# Fitting a nanobody to the loops of a NodB homology domain

The target, a NodB homology domain-containing protein, poses a problem of mixed chemistry. Its loops expose hydrophobic side chains and backbone groups alongside positively charged lysines and arginines. A binder has to cover the nonpolar surface while compensating any polar group that it takes away from water.

Target sequence: MQFLTSWDDGYVLDLKVADLLDRYNTKGTFYICPHAQHSAEMMTEKQIQDLSHRHTIGAHSLSHPHLTLISKERATEEIRGSKQWVEEVTGKPCTMFCYPYGAVNPQIRDLVKESGFTGARTTKDLEFSAPDPFLQPITLQIFPFPYRRRLQLSWKVLDPLGPLRARYLRLQRLKTPHSAMGSWMALAKYLYGYSKETNQPFFHLYGHSREIEMYGMWGELEEFLSYVHKNS

Starting nanobody sequence: QVQLVESGGGLVQPGGSLRLSCVDSRSLIADAWSNWYRQAPGKERELVAALSEDDDPGYADSVKGRFTISRDNAKNTVYLQMRDLKPEDTAVYYCNLFTYDEVDDQPWGQGTQVTVSS

Predicted complex (target, then binder):
């Protein structure tokens, strides 16, 4: 059973994730979207190049469009251009893609494959295996669970338990005890134990460093990485 | 086989509004992306609006600001609210649900015709 991690968008806080991963001898894949800007909040090209010596750098399109809502010509430019950009910055082959928003259809999946990637990641969660390497799911996102945080609520203000409700039936199929549904940490530890006990191919932790900062979840990330390290 | 039933189309004047509905017989909309496509005569089918499983909407540039996608999980219904309709919006509109488990097998319904008179 492999423990996998991936982190999206290329924010400078990804370096904090990388330092935590290094502390617990864990590798990550960092998916970079260069048009998301080189502000003080984004990693510089030098920082990305340096990160590529410790972890894997993947492509996340050039400008983070909803790939299924644009022309095939523009989608090709976004997908292939991002591969080229990462390869130029790192000096290494870029083999992994991540679909912005998790948005994919047969044409976009095939386009990613035809562009020379060997795999691509989606946002489908509560999964432990990848039968299609161009539709690789994740197991668990680090995010507020089971309750939405106030900052997540807009038109969803009447649905504070949305994260739990969206996942409840799938969690029941995983025989998740209700006590493990009471916090992100309890769920993370249960799913990790489930993956080991049932000999699953992987457990894949995923997140966005800016959301970890926004929701104050750095402590959960470190505790979980420590837990995995001790129990591997 | 999944059967999605589109309704709410019709003939409308430029600048008018229509609300399209799509009912899912299997109650799967909560676990899936909800999508609205359209196909004008002689053109390829194109995605115009999408709603993720976490209710995050996306729109094609040609309809952004005029169309709104939403859903009602209790009624197993996906909506497309179309405002400020233009002759270029004339097409058959299709809804579809997408899951990562069945990317290659997405059957189409009959659709609903929207005609914007010039």

Every structure and binding effect here is a model's prediction, plausible perhaps, but never measured. Residues are numbered sequentially along each chain, without an antibody numbering scheme. Each mutant is made from the template, meaning the best design so far, and is compared with it.

The starting nanobody uses its three binding loops, CDR1 to CDR3, and part of its framework. Its Trp33 lies against target His66, Gly102 and Ala103, and its framework Leu47 against target Thr68 and Leu69. CDR2 reaches target Trp155 and Lys156, while CDR3 covers the surface around target Val104 and Lys124.

## The base of CDR3 and the CDR1 edge

Binder Phe98 to Tyr greatly reduces predicted binding. The phenylalanine rests on target Val104, whereas the mutant cannot be placed reliably on the target. The only addition is a hydroxyl, which may be costly to bury beside a nonpolar side chain.

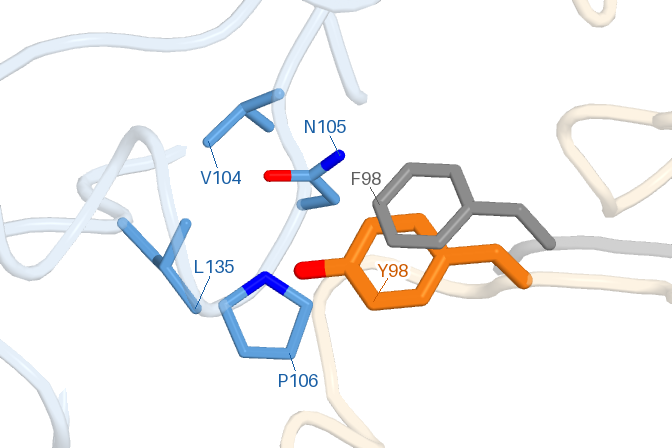
Phe98 to Tyr near target Val104, Asn105, Pro106 and Leu135, with the old side chain gray, the new one orange and target residues blue. Here and below, any dashes link polar atoms that lie close in one sampled model; the discussion ignores those that don't recur across predictions.

Replacing Asp31 with Glu in CDR1 greatly improves predicted binding. The aspartate has no steady partner, but the glutamate forms a salt bridge with target Arg173. Since the charge is the same, the extra methylene probably supplies the reach needed for pairing. This mutant becomes the template.

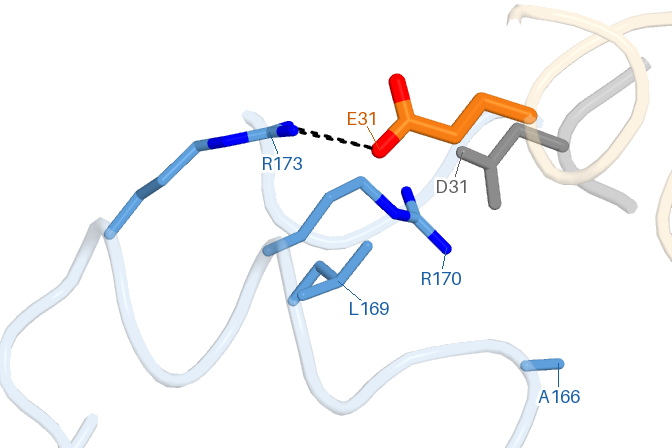
Asp31 to Glu, with target Ala166, Leu169, Arg170 and Arg173.

## Along CDR2

With binder Tyr59 changed to His, predicted binding is reduced. Either ring only grazes target Leu69. Elsewhere, binder Glu31 gains contact with target Arg170, and binder Thr99 gains a backbone hydrogen bond to target Lys124, so the contacts do not explain the loss.

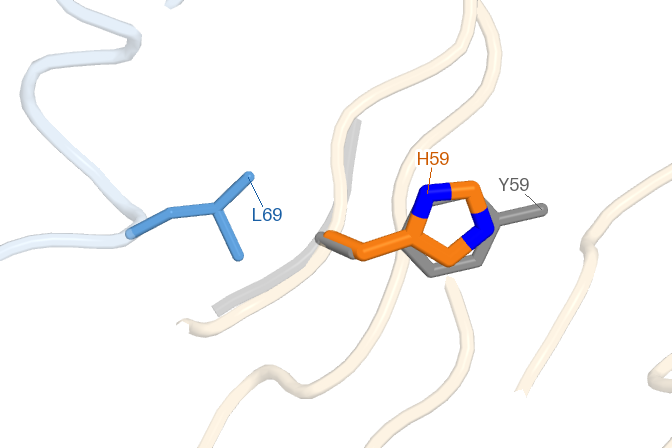
Tyr59 to His beside target Leu69.

The double replacement of binder Asp55 to Trp and Tyr59 to Leu reduces predicted binding sharply. In the template, Asp55 lies against target Trp155 and Tyr59 skims target Leu69; the mutant has no dependable docking arrangement. A bulky indole may crowd the interface, but the two replacements cannot be judged separately.

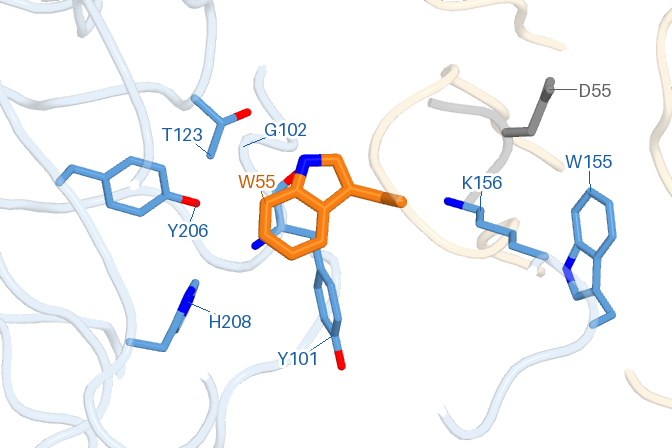
Asp55 to Trp, laid onto the template's pose, among target residues including Tyr101, Trp155 and Lys156.

Predicted binding is also much reduced by binder Asp54 to Gln. In this template the aspartate makes a backbone hydrogen bond to target Lys156 and a salt bridge with target Arg167. Glutamine merely brushes those two and target Thr123. A neutral amide is probably a poor substitute for a carboxylate between basic residues.

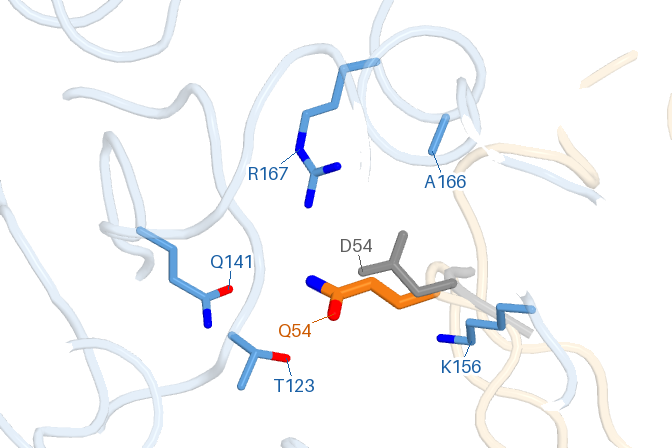
Asp54 to Gln, with target Thr123, Lys156 and Arg167 among the residues drawn.

## Opposite target Arg173 and Val104

Changing Glu31 to Tyr in CDR1 strongly reduces predicted binding. The salt bridge to target Arg173 is no longer possible, and the model finds no convincing complex. Together with the aspartate result, this suggests that the position needs both negative charge and length.

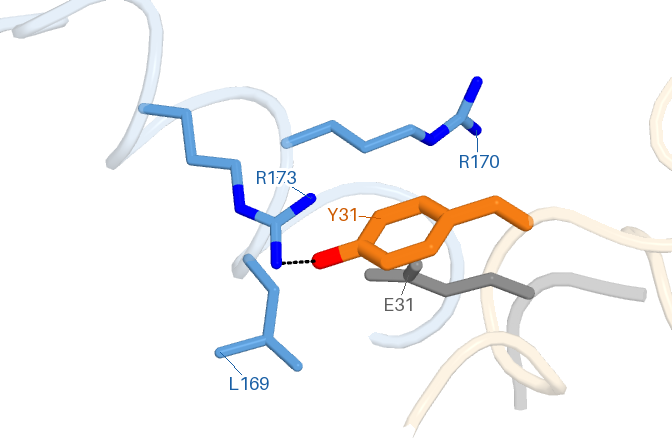
Glu31 to Tyr near target Leu169, Arg170 and Arg173.

For binder Phe98 to Met, the reduction in predicted binding is large. The template's ring contacts target Val104 and Asn105, while the mutant's placement is uncertain. Methionine is nonpolar but flexible, and tyrosine is aromatic but more polar, so a rigid, wholly nonpolar ring may best support this end of CDR3.

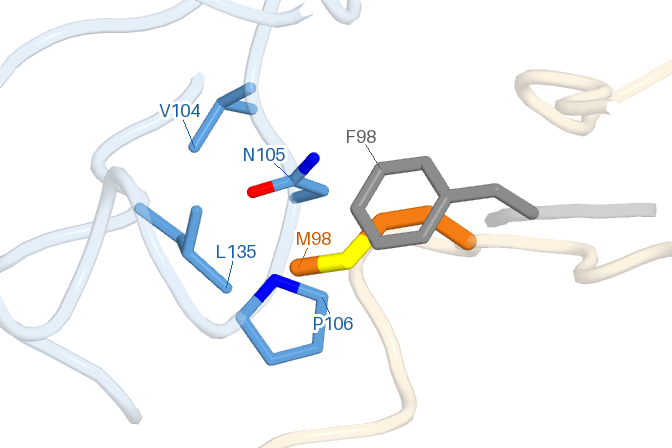
Phe98 to Met, with target Val104, Asn105, Pro106 and Leu135.

## Around target Trp155 and Leu135

Asp55 to Thr in CDR2 reduces predicted binding. Aspartate sits against target Trp155, whereas threonine meets target Tyr101. Binder Glu53 also comes to touch target Ala166 and approaches target Asp159. Repulsion between those two acids may contribute to the loss.

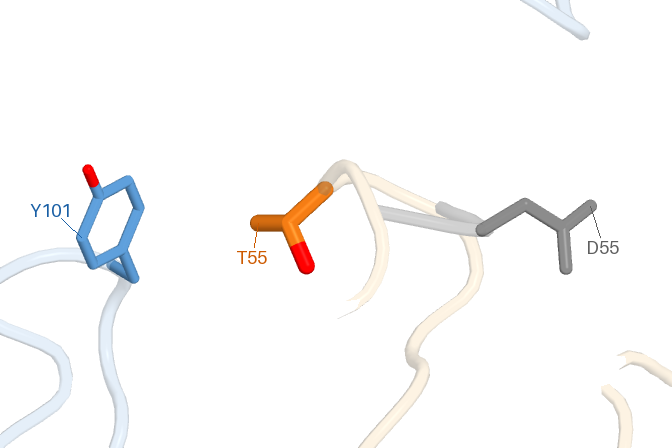
Asp55 to Thr beside target Tyr101, with the old binder laid onto the new pose.

Pairing Asp55 to Met in CDR2 with Val103 to Ile in CDR3 improves predicted binding. Valine contacts target Arg109 and Leu135, while the larger isoleucine spreads across target Val104, Asn105, Pro106 and Leu135. Met55 keeps only a glancing contact with target Trp155. Binder Asp54 loses its backbone hydrogen bond to target Lys156, and binder Phe98 loses its packing against target Val104.

Fuller coverage of a mostly nonpolar patch is a plausible reason for the gain, although neither replacement is tested alone. Both enter the template.

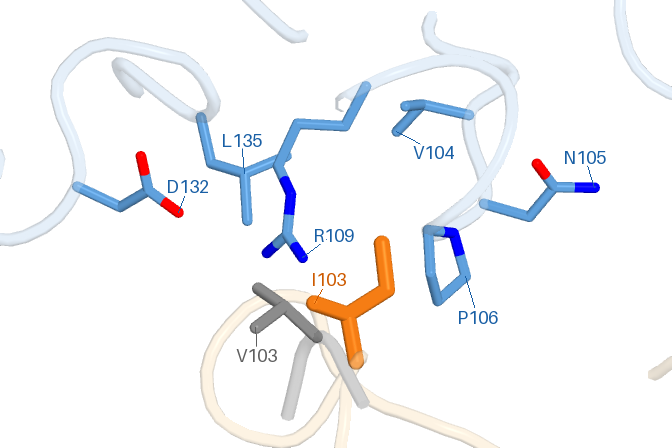
Val103 to Ile, with target residues including Val104, Asn105, Pro106 and Leu135.

## The middle of CDR3 and the flanks of CDR2

Gly58 to Arg in CDR2, together with Tyr100 to Met in CDR3, greatly reduces predicted binding. Gly58 lies at the fringe of target His66 and Leu69. Tyr100 hydrogen-bonds to the backbone of target Gly102 and nestles against target Val104, Thr122 and Lys124. No trustworthy pose emerges for the mutant, which could reflect the missing tyrosine, the added bulk of arginine, or both.

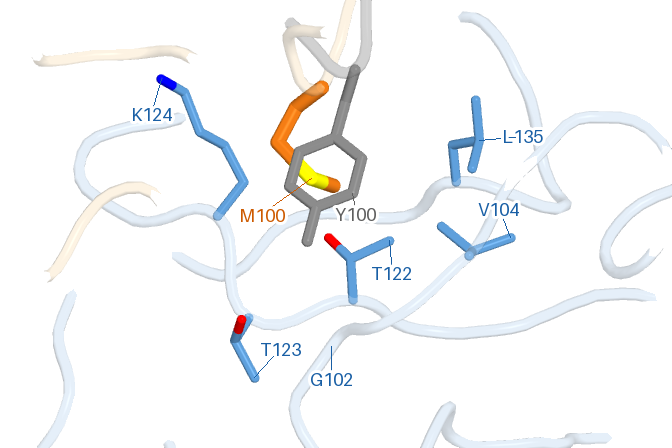
Tyr100 to Met, laid onto the template's pose, near target Gly102, Val104, Thr122 and Lys124.

Predicted binding drops steeply when binder Asp56 to Asn is combined with Tyr100 to Arg. The first removes the charge behind a salt bridge with target Lys156. The second trades the tyrosine's ring for a positive charge near target Lys124. Either could be unfavorable on this basic surface, and the complex cannot be modelled with confidence.

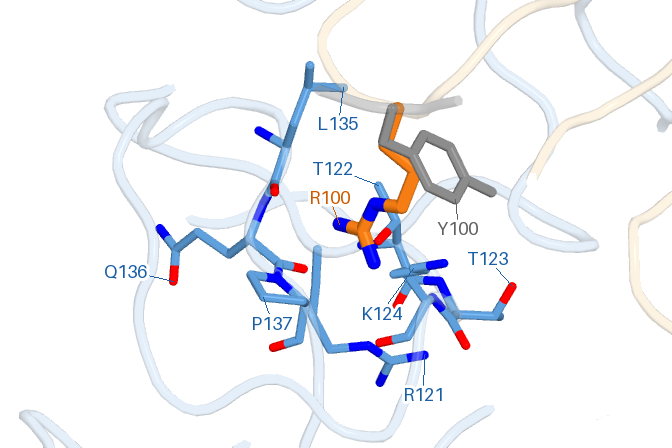
Tyr100 to Arg, laid onto the template's pose, near target Arg121, Thr122, Lys124 and Leu135.

Ala50 to Val in CDR2 leaves predicted binding reduced. Alanine scarcely reaches target His66, while valine presses against target Leu69. Binder Asp54 gains a salt bridge with target Arg167, and binder Met55 gains contact with target Tyr101. These added contacts leave the decline unexplained.

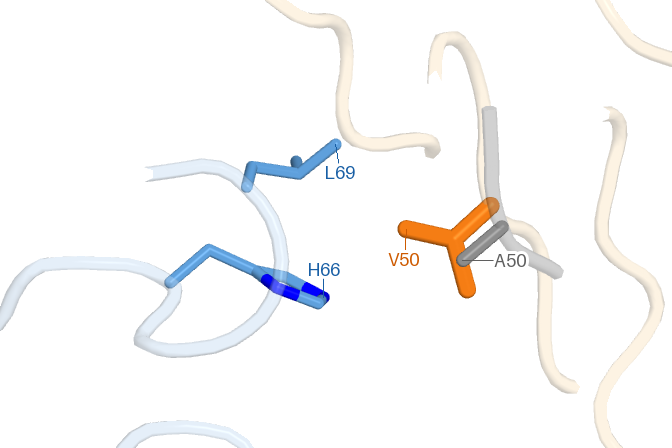
Ala50 to Val, with target His66 and Leu69.

Binder Tyr100 to Gln, made alone, reduces predicted binding severely, and the mutant has no well-defined pose. Glutamine can form hydrogen bonds, but it probably lacks the reach and flat surface needed to bond to target Gly102 while covering target Val104, Thr122 and Lys124.

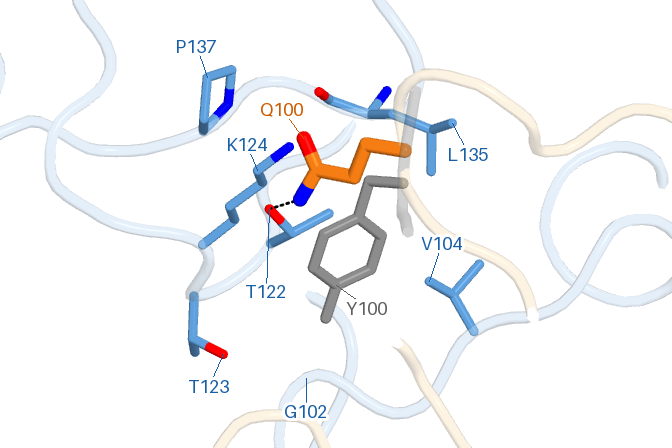
Tyr100 to Gln amid target residues including Gly102, Val104, Thr122 and Lys124.

## The CDR3 tip and its neighbors

With binder Glu102 changed to Asn, predicted binding is improved. Neither side chain holds a steady contact with the target, so the cause is unclear. Removing one charge from a strongly acidic loop might ease repulsion within it. Asn102 is carried into the template.

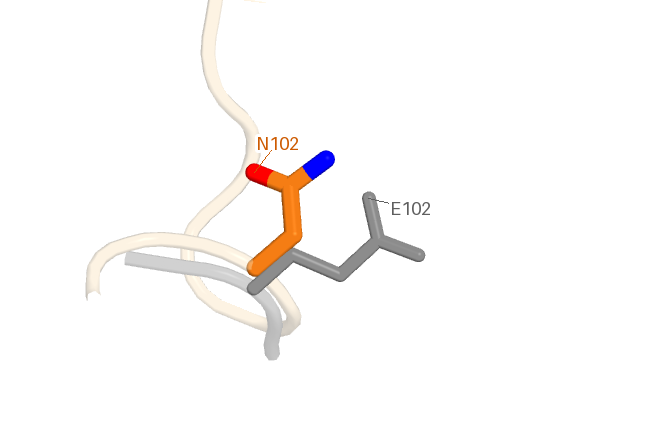
Glu102 to Asn, with no target residue close enough to be drawn.

The mutant combining binder Asp54 to Glu and Ile103 to Leu shows greatly reduced predicted binding. Asp54 forms a salt bridge with target Lys156 in the template; Glu54 instead makes a backbone hydrogen bond to it and pairs with target Arg167. Leucine keeps the contacts with target Asn105, Pro106 and Leu135 but loses Val104.

Elsewhere, binder Trp33 gains contact with target Tyr101, and binder Glu53 pairs with target Arg165 while nearing target Asp159. That approach of like charges, also seen with Thr55, or leucine's different branching may be responsible, but the effects are not separable.

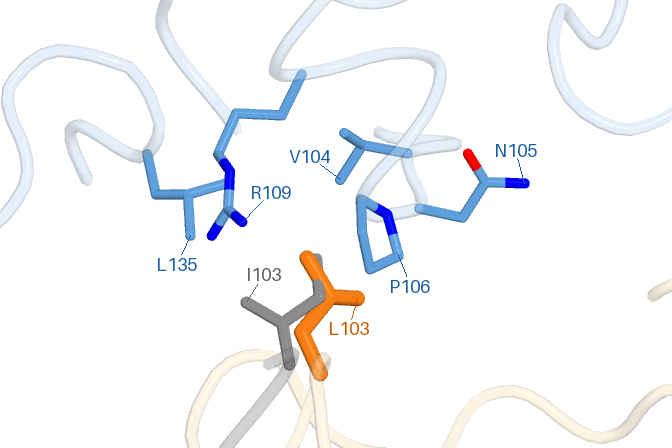
Ile103 to Leu, with target Val104, Asn105, Pro106, Arg109 and Leu135.

Binder Tyr100 to Leu brings a large reduction in predicted binding. Leucine still touches target Thr122 and Lys124, but it neither reaches target Val104 nor hydrogen-bonds to target Gly102. Binder Asp101 is no longer close to the like-charged target Glu127, yet any relief seems too small to compensate. Partial hydrophobic coverage is apparently insufficient here.

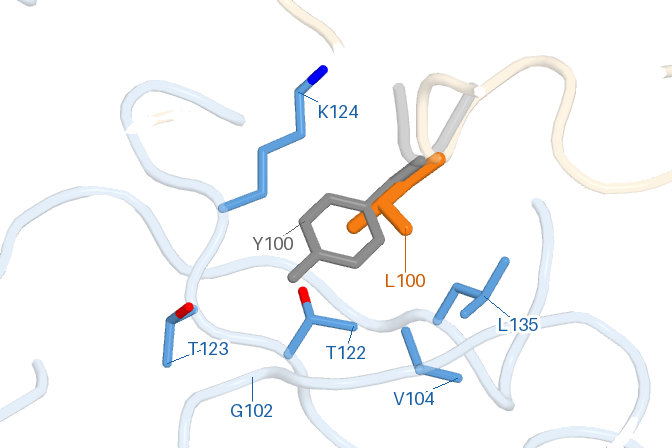
Tyr100 to Leu near target Gly102, Val104, Thr122 and Lys124.

When binder Tyr100 to Trp accompanies Asp104 to Tyr, predicted binding is heavily reduced. The mutant gives up both the hydroxyl suited to target Gly102 and the carboxylate paired with target Arg109, and it has no reliable placement. Tryptophan may be too large, but the lost salt bridge could matter as much.

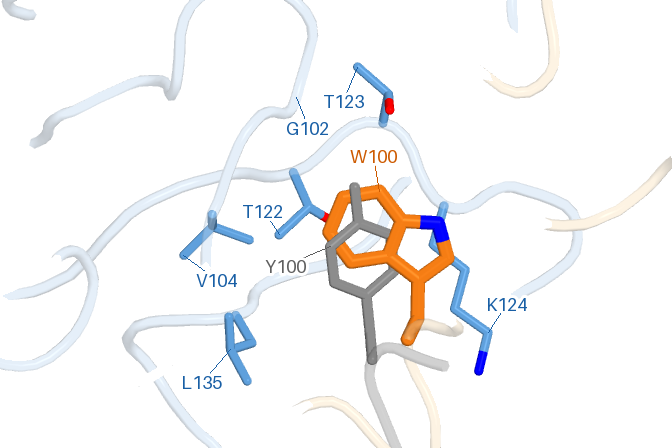
Tyr100 to Trp, with target residues including Gly102, Val104, Thr122 and Lys124.

## The whole interface

The best design carries Asp31 to Glu, Asp55 to Met, Glu102 to Asn and Val103 to Ile. Its predicted binding is greatly improved over the start, and its interface is modelled with confidence.

Final sequence: QVQLVESGGGLVQPGGSLRLSCVDSRSLIAEAWSNWYRQAPGKERELVAALSEDMDPGYADSVKGRFTISRDNAKNTVYLQMRDLKPEDTAVYYCNLFTYDNIDDQPWGQGTQVTVSS

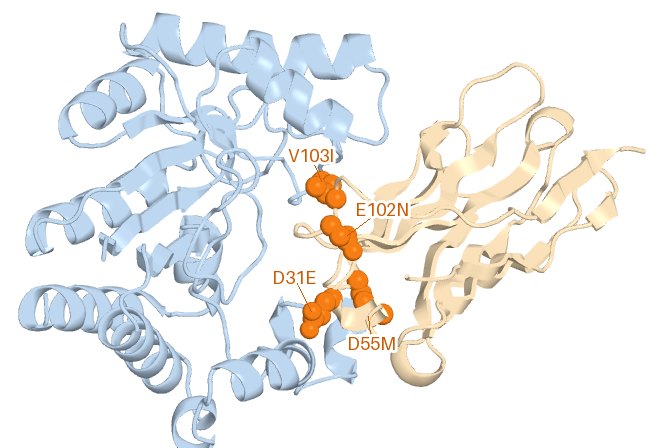
The final complex, with the target pale blue, the binder pale orange and side chains that differ from the start shown as orange spheres.

The predictions favor a closely fitted, largely nonpolar center. Binder Tyr100 combines ring packing with a hydrogen bond to the backbone of target Gly102, and every mutant that replaces it fares far worse. Binder Ile103, favored in company with Met55, covers the patch formed by target Val104, Asn105, Pro106 and Leu135. Binder Trp33 and Leu47 add packing, though neither is varied. Phenylalanine is preferred to tyrosine or methionine at binder position 98, as tested before its contact with target Val104 is lost.

Around that center, the predictions favor acids that can reach basic partners: binder Glu31 for target Arg173, Asp54 and Asp56 for target Lys156, Asp101 for target Lys124, and Asp104 for target Arg109. Single replacements support this directly at positions 31 and 54. At binder position 102, which has no steady partner, neutral asparagine is preferred to glutamate.

The changes to avoid, on these predictions, are replacing binder Tyr100, neutralizing paired acids and, more tentatively, bringing binder Glu53 toward target Asp159. Binder Val50, Thr55 and His59 are also disfavored even though each brings new contacts, so added contact alone is a poor guide to predicted binding at this site.